# Designing a minibinder against a Bacillota fructokinase

The target is fructokinase from Bacillota.

Target sequence: MNEKIYGSIEAGGTKFVCALGNEKFEVLERVSFPTTTPAETMPQVIAFFKEHQENLVGLGVGSFGPIDIHRESATYGYITSTPKLAWQNYDFVGELKKYFDLPIAWTTDVNAAAYG

Starting minibinder: MNIELLSKRFSELTGKYIFVFNVNGEPVTVKADKDGKVTLRDLEGKVFTKYKEFLLIYEFLKKNFAKLKFPGLSKEKLNKIFEKIFKKLLKQ

Co-folded model of the target and the binder:
């Protein structure tokens, strides 16, 4: 299977919604995981996308906030101040970069970023 | 020695059963297809070679077989998957 797969992560306050789409913008698979701690939630997210690593060409990520979207910022890709203490100052994009060598977009428009 | 099942699911897209464990603080992904082929990998995608932790995952699945619920997975197929896991672990 040589079809390009685009991933999206919508990190909400209660659940993370992760999806895979093709070049025709069709959703191939969608799953959700409870929003608990980074140590519990992120392995589930990473494992979901690792299943498709050979065809995965990009990830688009939107998160509960506040978030830092300024590319020149030292904390670009972070969830910054949030009442969810386990996620305060969490380097979301940095954690993903440990496992994926592909473009990762960090915006409020998850689907557009994943295909960009 | 501590083991926790973080998630279990069946992927319709790939036809694989997917388990994510946390074993002594290390995440491990167990994938099994319907033919009983089983792989264990860390989050980086490298083959998981820590034999004692491998046995913990196997014993967890064996002990909790009847309590696990997977869409599209029958008890007969789960038993076949466990048998294949057991055989591979014993050869290591």
């Amino acid at each position: 299977m040589n079809e390009k797969i685009y991933g999206s992560i919508e990190a909400g306050g209660t659940k993370f919604v992760c999806a895979l789409g093709n070049e025709k913008f069709e959703v191939l698979e969608r799953v959700s995981f409870p929003t608990t701690t980074p140590a519990e939630t992120m392995p589930q997210v990473i494992a979901f996308f690792k299943e498709h690593q050979e065809n995965l060409v990009g990830l688009g990520v939107g998160s509960f906030g506040p978030i830092d979207i300024h590319r020149e910022s030292a904390t670009y890709g972070y969830i910054t101040s949030t009442p969810k203490l386990a996620w305060q100052n969490y380097d979301f994009v940095g954690e993903l970069k440990k496992y994926f060598d592909l473009p990762i977009a960090w915006t409020t428009d998850v689907n557009a970023a994943a295909y960009g | 020695m501590n083991i926790e099942l973080l998630s279990k699911r069946f992927s319709e897209l790939t036809g694989k059963y997917i388990f994510v464990f946390n074993v002594n603080g290390e995440p491990v992904t167990v994938k099994a297809d319907k033919d009983g082929k089983v792989t264990l990998r860390d989050l980086e995608g490298k083959v998981f070679t820590k034999y004692k932790e491998f046995l913990l995952i196997y014993e967890f699945l064996k002990k909790n077989f009847a309590k696990l619920k997977f869409p599209g997975l029958s008890k007969e197929k789960l038993n076949k998957i466990f048998e294949k896991i057991f055989k591979k672990l014993l050869k290591q």

All structures and binding changes here are computed predictions, and none has been checked by experiment.

## The first strand and its neighbors

What happens when binder Ser7 and Ser11 both change to Tyr, and Leu43 to Gln?

Result: The modelled interface deteriorates sharply, and the starting design remains the baseline. Originally, Ser7 rests against target Gln44, Ser11 hydrogen-bonds to target Glu29, and Leu43 meets target Pro43, Ile46 and Tyr99. The candidate cannot be placed reliably, so added bulk and lost hydrophobic contact are only possible causes.

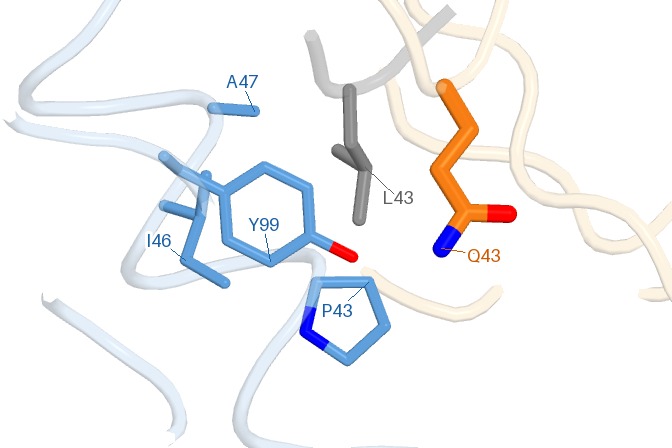
Binder Leu43 to Gln, overlaid on the baseline pose, with the old side chain gray, the new one orange and target Pro43, Ile46 and Tyr99 blue. The close-ups each come from a single predicted structure, whose polar contacts are dashed; the text follows the consensus of the predictions, so the two can differ.

What about binder Arg9 to Met with Lys31 to Phe?

Result: Computed binding goes far down. The substitutions remove the charges that pair Arg9 with target Glu29 and Lys31 with target Glu51. No dependable pose emerges, and neither can be singled out.

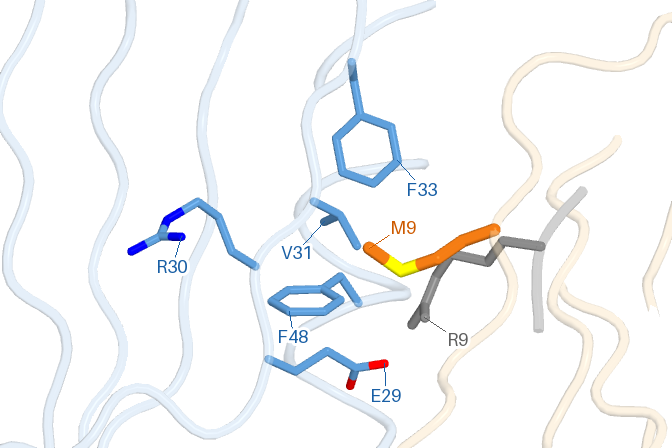
Binder Arg9 to Met, overlaid on the baseline pose near target Glu29, Val31, Phe33 and Phe48.

How does the binder fare with Arg9 to Phe, Lys16 to Arg and Lys31 to Phe?

Result: It is expected to be a much weaker binder, again with an uncertain pose. The same salt bridges become impossible, while Lys16 has no lasting target contact to lose.

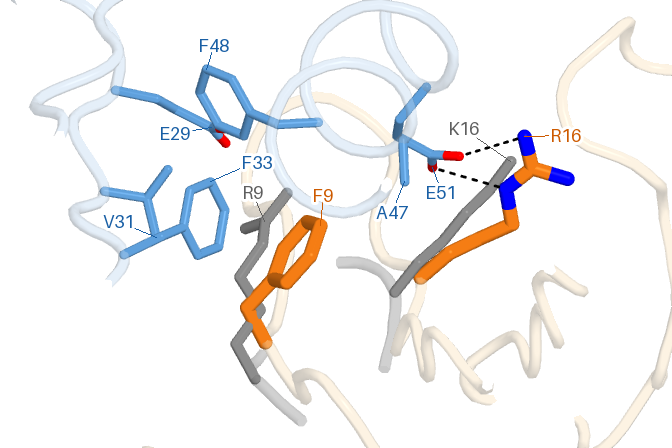
Binder Arg9 to Phe and Lys16 to Arg, with target Glu29, Phe48 and Glu51.

What does binder Leu6 to Met do?

Result: It is computed to be unfavorable. Leu6 lies against target Pro43 and Gln44, whereas Met6 touches Glu40 and Pro43. Branched leucine may fit better than flexible methionine. The candidate falls short even though binder Leu43 gains contact with target Ala47 and binder Glu4 no longer sits near the like-charged target Glu40.

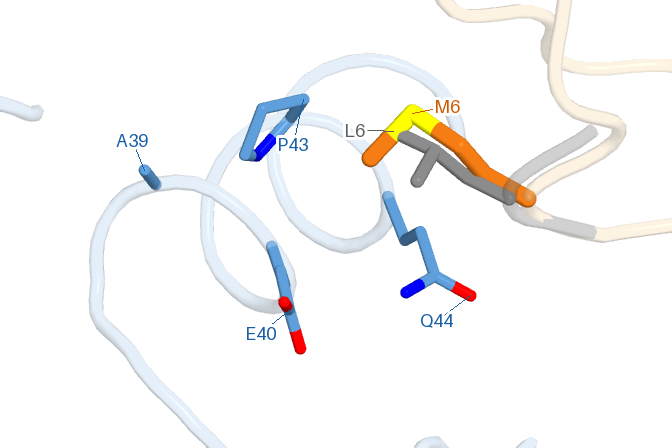
Binder Leu6 to Met beside target Glu40, Pro43 and Gln44.

## The loops and the third strand

What follows from binder Arg9 to Met, Leu13 to Arg and Glu44 to Tyr?

Result: The modelled interface improves, and this candidate becomes the baseline. Met9 gives up the salt bridge to target Glu29 but keeps Val31 and Phe48 and adds Phe33, a hydrophobic patch suited to its side chain. Where Leu13 simply lay against target Glu29 and His52, Arg13 hydrogen-bonds to His52 and makes a backbone hydrogen bond with Glu29. Tyr44, like the glutamate before it, touches target Tyr99.

Nearby, binder Glu12 gains a backbone hydrogen bond with target Glu29 and binder Lys16 reaches target Glu51, while binder Leu6 leaves target Pro43. The credit belongs to the combination.

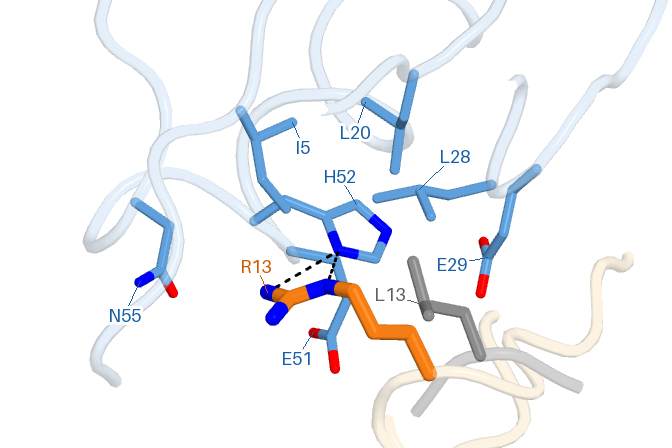
Binder Leu13 to Arg among target Glu29, His52 and Asn55.

How do binder Pro27 to Trp and Tyr44 to Phe compare?

Result: Together they are expected to hurt. Trp27 keeps proline's contact with target Pro43 and adds Ala39, and Phe44 still meets target Tyr99. The contacts leave the decline unexplained.

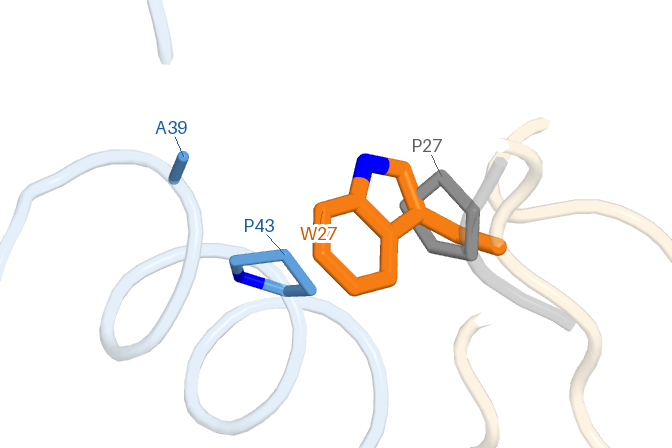
Binder Pro27 to Trp beside target Ala39 and Pro43.

What is the effect of binder Lys31 to Gln?

Result: Computed binding goes down steeply. On the third strand, a salt bridge to target Glu51 becomes a hydrogen bond from a neutral amide. Since this is the only substitution, the positive charge probably matters.

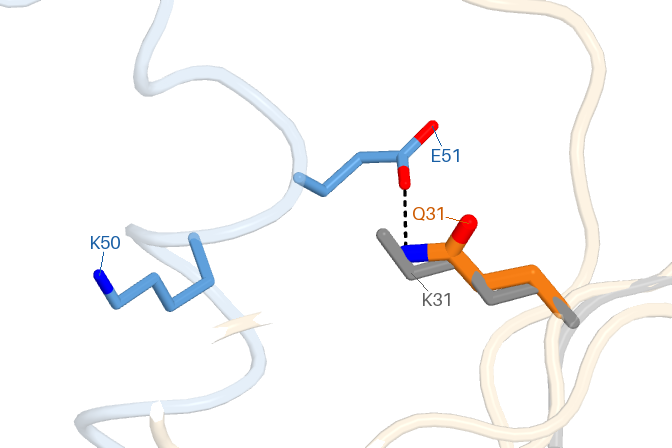
Binder Lys31 to Gln near target Lys50 and Glu51.

What if binder Met9 goes to Phe and Arg13 to Leu?

Result: The candidate is expected to be a weaker binder. Phe9 retains target Phe33 and Phe48 but loses Val31. Leu13 keeps the backbone bond with target Glu29 and touches Leu28 and His52, but its side chain cannot hydrogen-bond to the histidine. Either substitution could be responsible, and renewed contact between binder Leu6 and target Pro43 does not compensate.

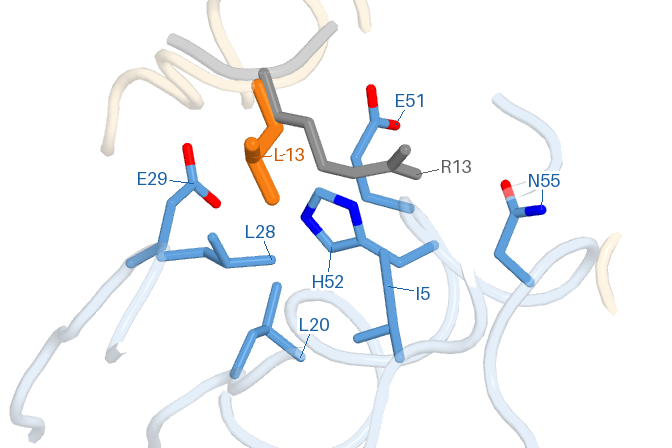
Binder Arg13 to Leu near target Leu28, Glu29 and His52.

How does Leu43 to Phe, in a binder loop, turn out?

Result: It is computed to be strongly unfavorable, with no trustworthy pose. Phenylalanine is hydrophobic too, which suggests that leucine's size and shape matter against target Pro43, Ile46 and Tyr99.

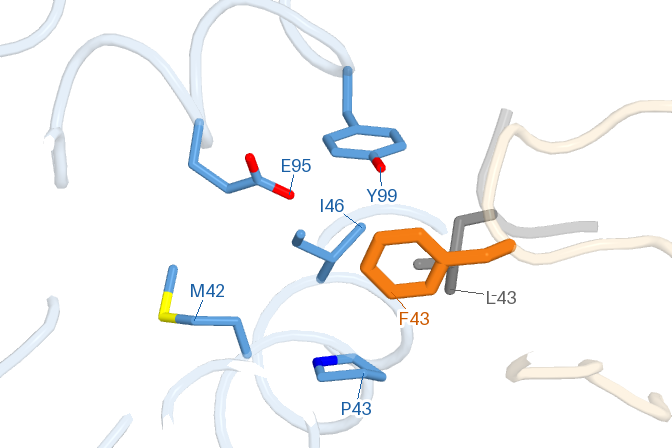
Binder Leu43 to Phe near target Pro43, Ile46 and Tyr99.

## Around target Glu29 and Glu51

What comes of binder Glu12 to Asn with Lys16 to Arg?

Result: The pair is expected to help and is carried into the baseline. Asn12 preserves the backbone hydrogen bond with target Glu29 while removing a negative charge near it. Lys16 merely touched target Glu51, but Arg16 also forms a salt bridge. Both suit an acidic surface, though their contributions cannot be separated.

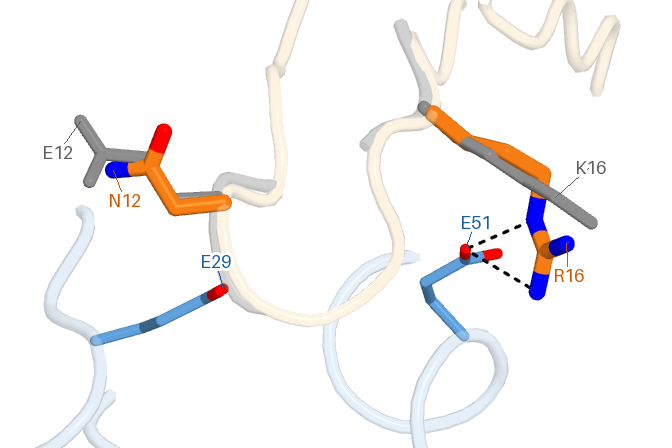
Binder Lys16 to Arg and Glu12 to Asn, with target Glu29 and Glu51.

What does binder Lys31 to Phe do alone?

Result: Computed binding goes down. The ring lies against target Glu51 but cannot replace the salt bridge, consistent with a preference for positive charge. The contacts do not show why the penalty is smaller than glutamine's, which arose on an earlier baseline.

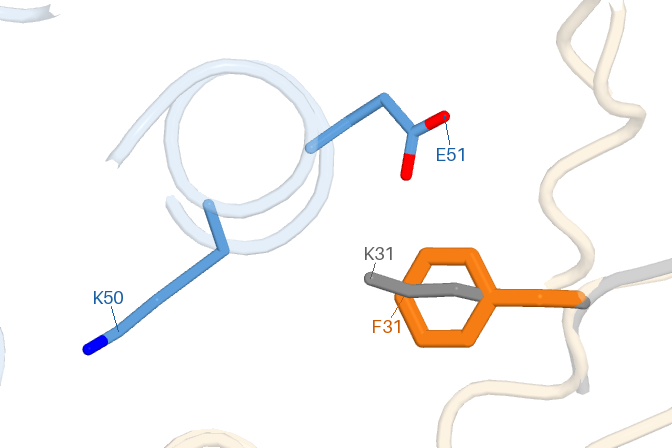
Binder Lys31 to Phe near target Lys50 and Glu51.

What about binder Arg16 to Asn, Ile18 to Thr and Leu43 to Ala?

Result: The modelled interface deteriorates greatly. Asn16 trades the salt bridge with target Glu51 for a hydrogen bond. Ile18 rested on that glutamate, whereas Thr18 only grazes it and Ala47. Ala43 loses target Pro43 and Ile46 and scarcely reaches Tyr99. Binder Met9 also leaves target Val31, and binder Val20 leaves target Pro43. Together, the shorter side chains probably leave the interface underfilled.

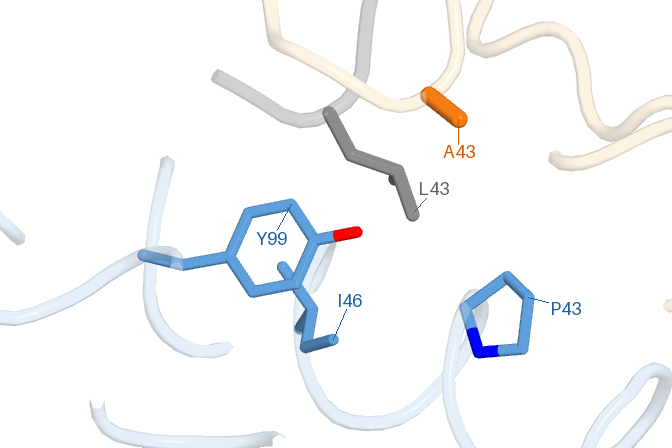
Binder Leu43 to Ala facing target Pro43, Ile46 and Tyr99.

Where does binder Asn12 to Lys lead?

Result: The substitution is computed to be unfavorable. The backbone hydrogen bond with target Glu29 persists, so the contacts offer no explanation. A positive charge near an acidic residue is evidently no guarantee of a gain.

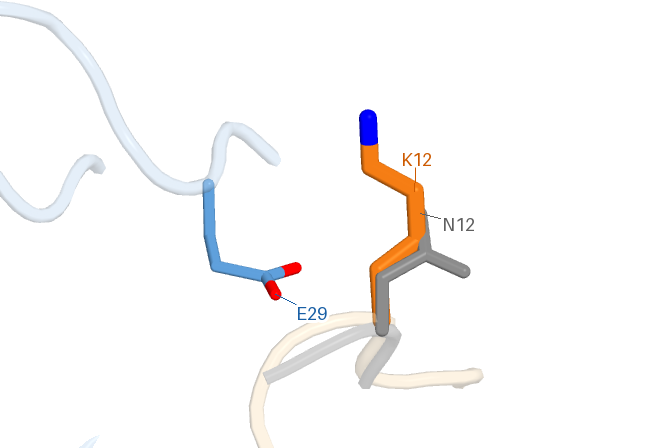
Binder Asn12 to Lys beside target Glu29.

## The Tyr99 patch and the binder's helices

How do binder Arg16 to Lys, Tyr44 to Asp and Leu61 to Val perform together?

Result: Computed binding is essentially unchanged, and the baseline stays. Lys16 still touches target Glu51 without the salt bridge, Asp44 keeps contact with target Tyr99, and position 61, in the first helix, makes no sustained target contact with either residue. Unless the effects cancel, neither Arg16's bridge nor Tyr44's ring seems essential.

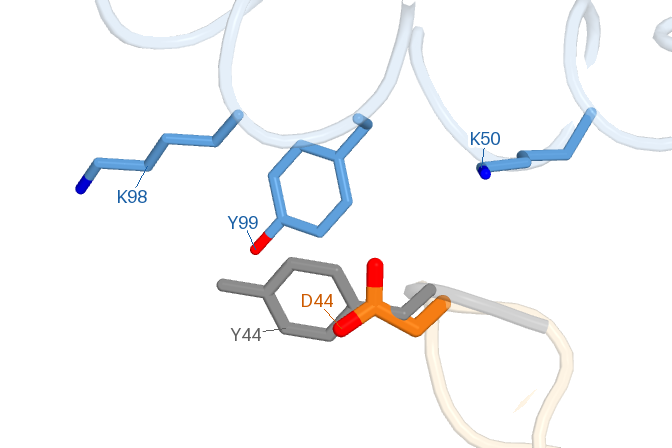
Binder Tyr44 to Asp near target Lys50, Lys98 and Tyr99.

What happens with binder Ser11 to His and Leu43 to Trp?

Result: The candidate is expected to be a far weaker binder and has no reliable placement. Larger rings replace both the serine that hydrogen-bonds to target Glu29 and the leucine against target Pro43, Ile46 and Tyr99. Crowding is plausible at either site.

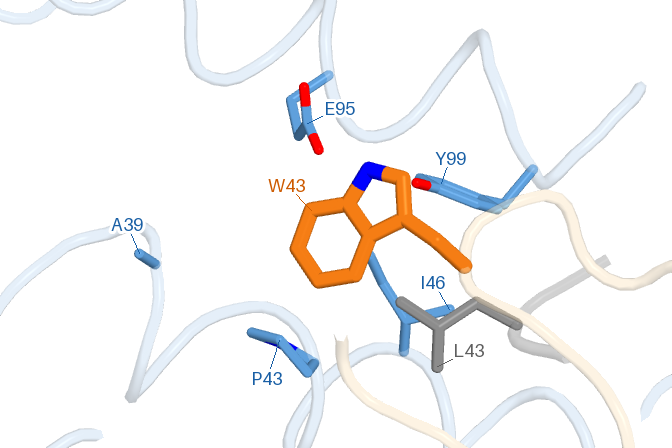
Binder Leu43 to Trp, overlaid on the baseline pose near target Pro43, Ile46 and Tyr99.

What does Phe86 to Arg, in the binder's second helix, do?

Result: Computed binding goes up, making this the baseline. Neither side chain is in regular contact with the target, and binder Met9 loses its contact with target Val31. The contacts do not account for the gain, which may be indirect.

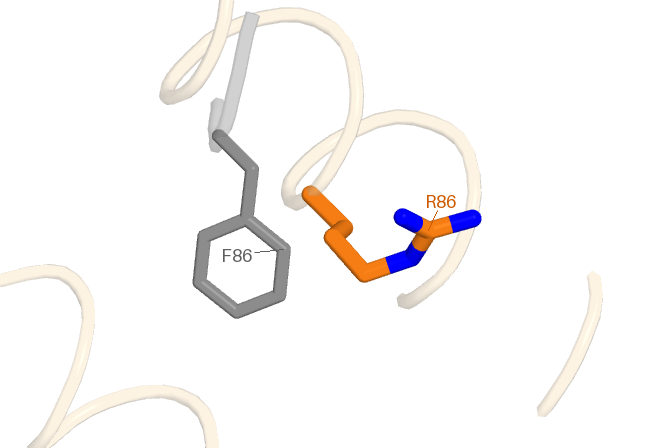
Binder Phe86 to Arg, with no target residue close enough to draw.

## What the target wants from a binder

The best design carries Arg9 to Met, Glu12 to Asn, Leu13 to Arg, Lys16 to Arg, Glu44 to Tyr and Phe86 to Arg. It is expected to be a much stronger binder than the starting design, and its modelled interface is a confident one.

Final minibinder: MNIELLSKMFSNRTGRYIFVFNVNGEPVTVKADKDGKVTLRDLYGKVFTKYKEFLLIYEFLKKNFAKLKFPGLSKEKLNKIFEKIRKKLLKQ

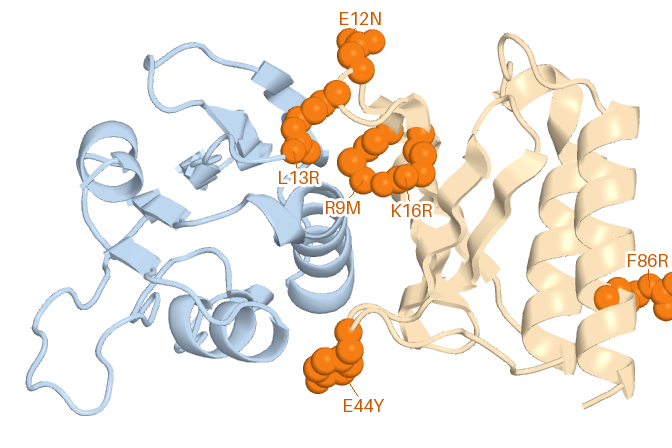
The whole final complex, with the target pale blue, the binder pale orange and side chains that differ from the start as orange spheres.

The predictions favor leucine at binder position 43, against target Pro43, Ile46 and Tyr99, and a positive lysine at position 31, facing target Glu51. Single substitutions support both. Binder Arg16 and Ile18 also meet Glu51, though lysine appears tolerable at 16.

Along the binder's first strand and adjoining loop, the favored arrangement has Leu6 near target Glu40 and Gln44, and hydrophobic Met9 against target Phe33 and Phe48. Binder Ser11, Asn12 and Arg13 hydrogen-bond with target Glu29, the latter two through backbone bonds, and Arg13 also bonds to target His52 and Asn55. Much of this evidence comes from combined substitutions. Binder position 44 seems more permissive, and Arg86 is favored for reasons that remain unclear.

The predictions argue against neutralizing binder Lys31, replacing Leu43 with a ring, or placing methionine at 6 or lysine at 12. Polar or tiny residues at 43 and bulky ones at 7, 11 or 27 also warrant caution, although they are tested only in combinations.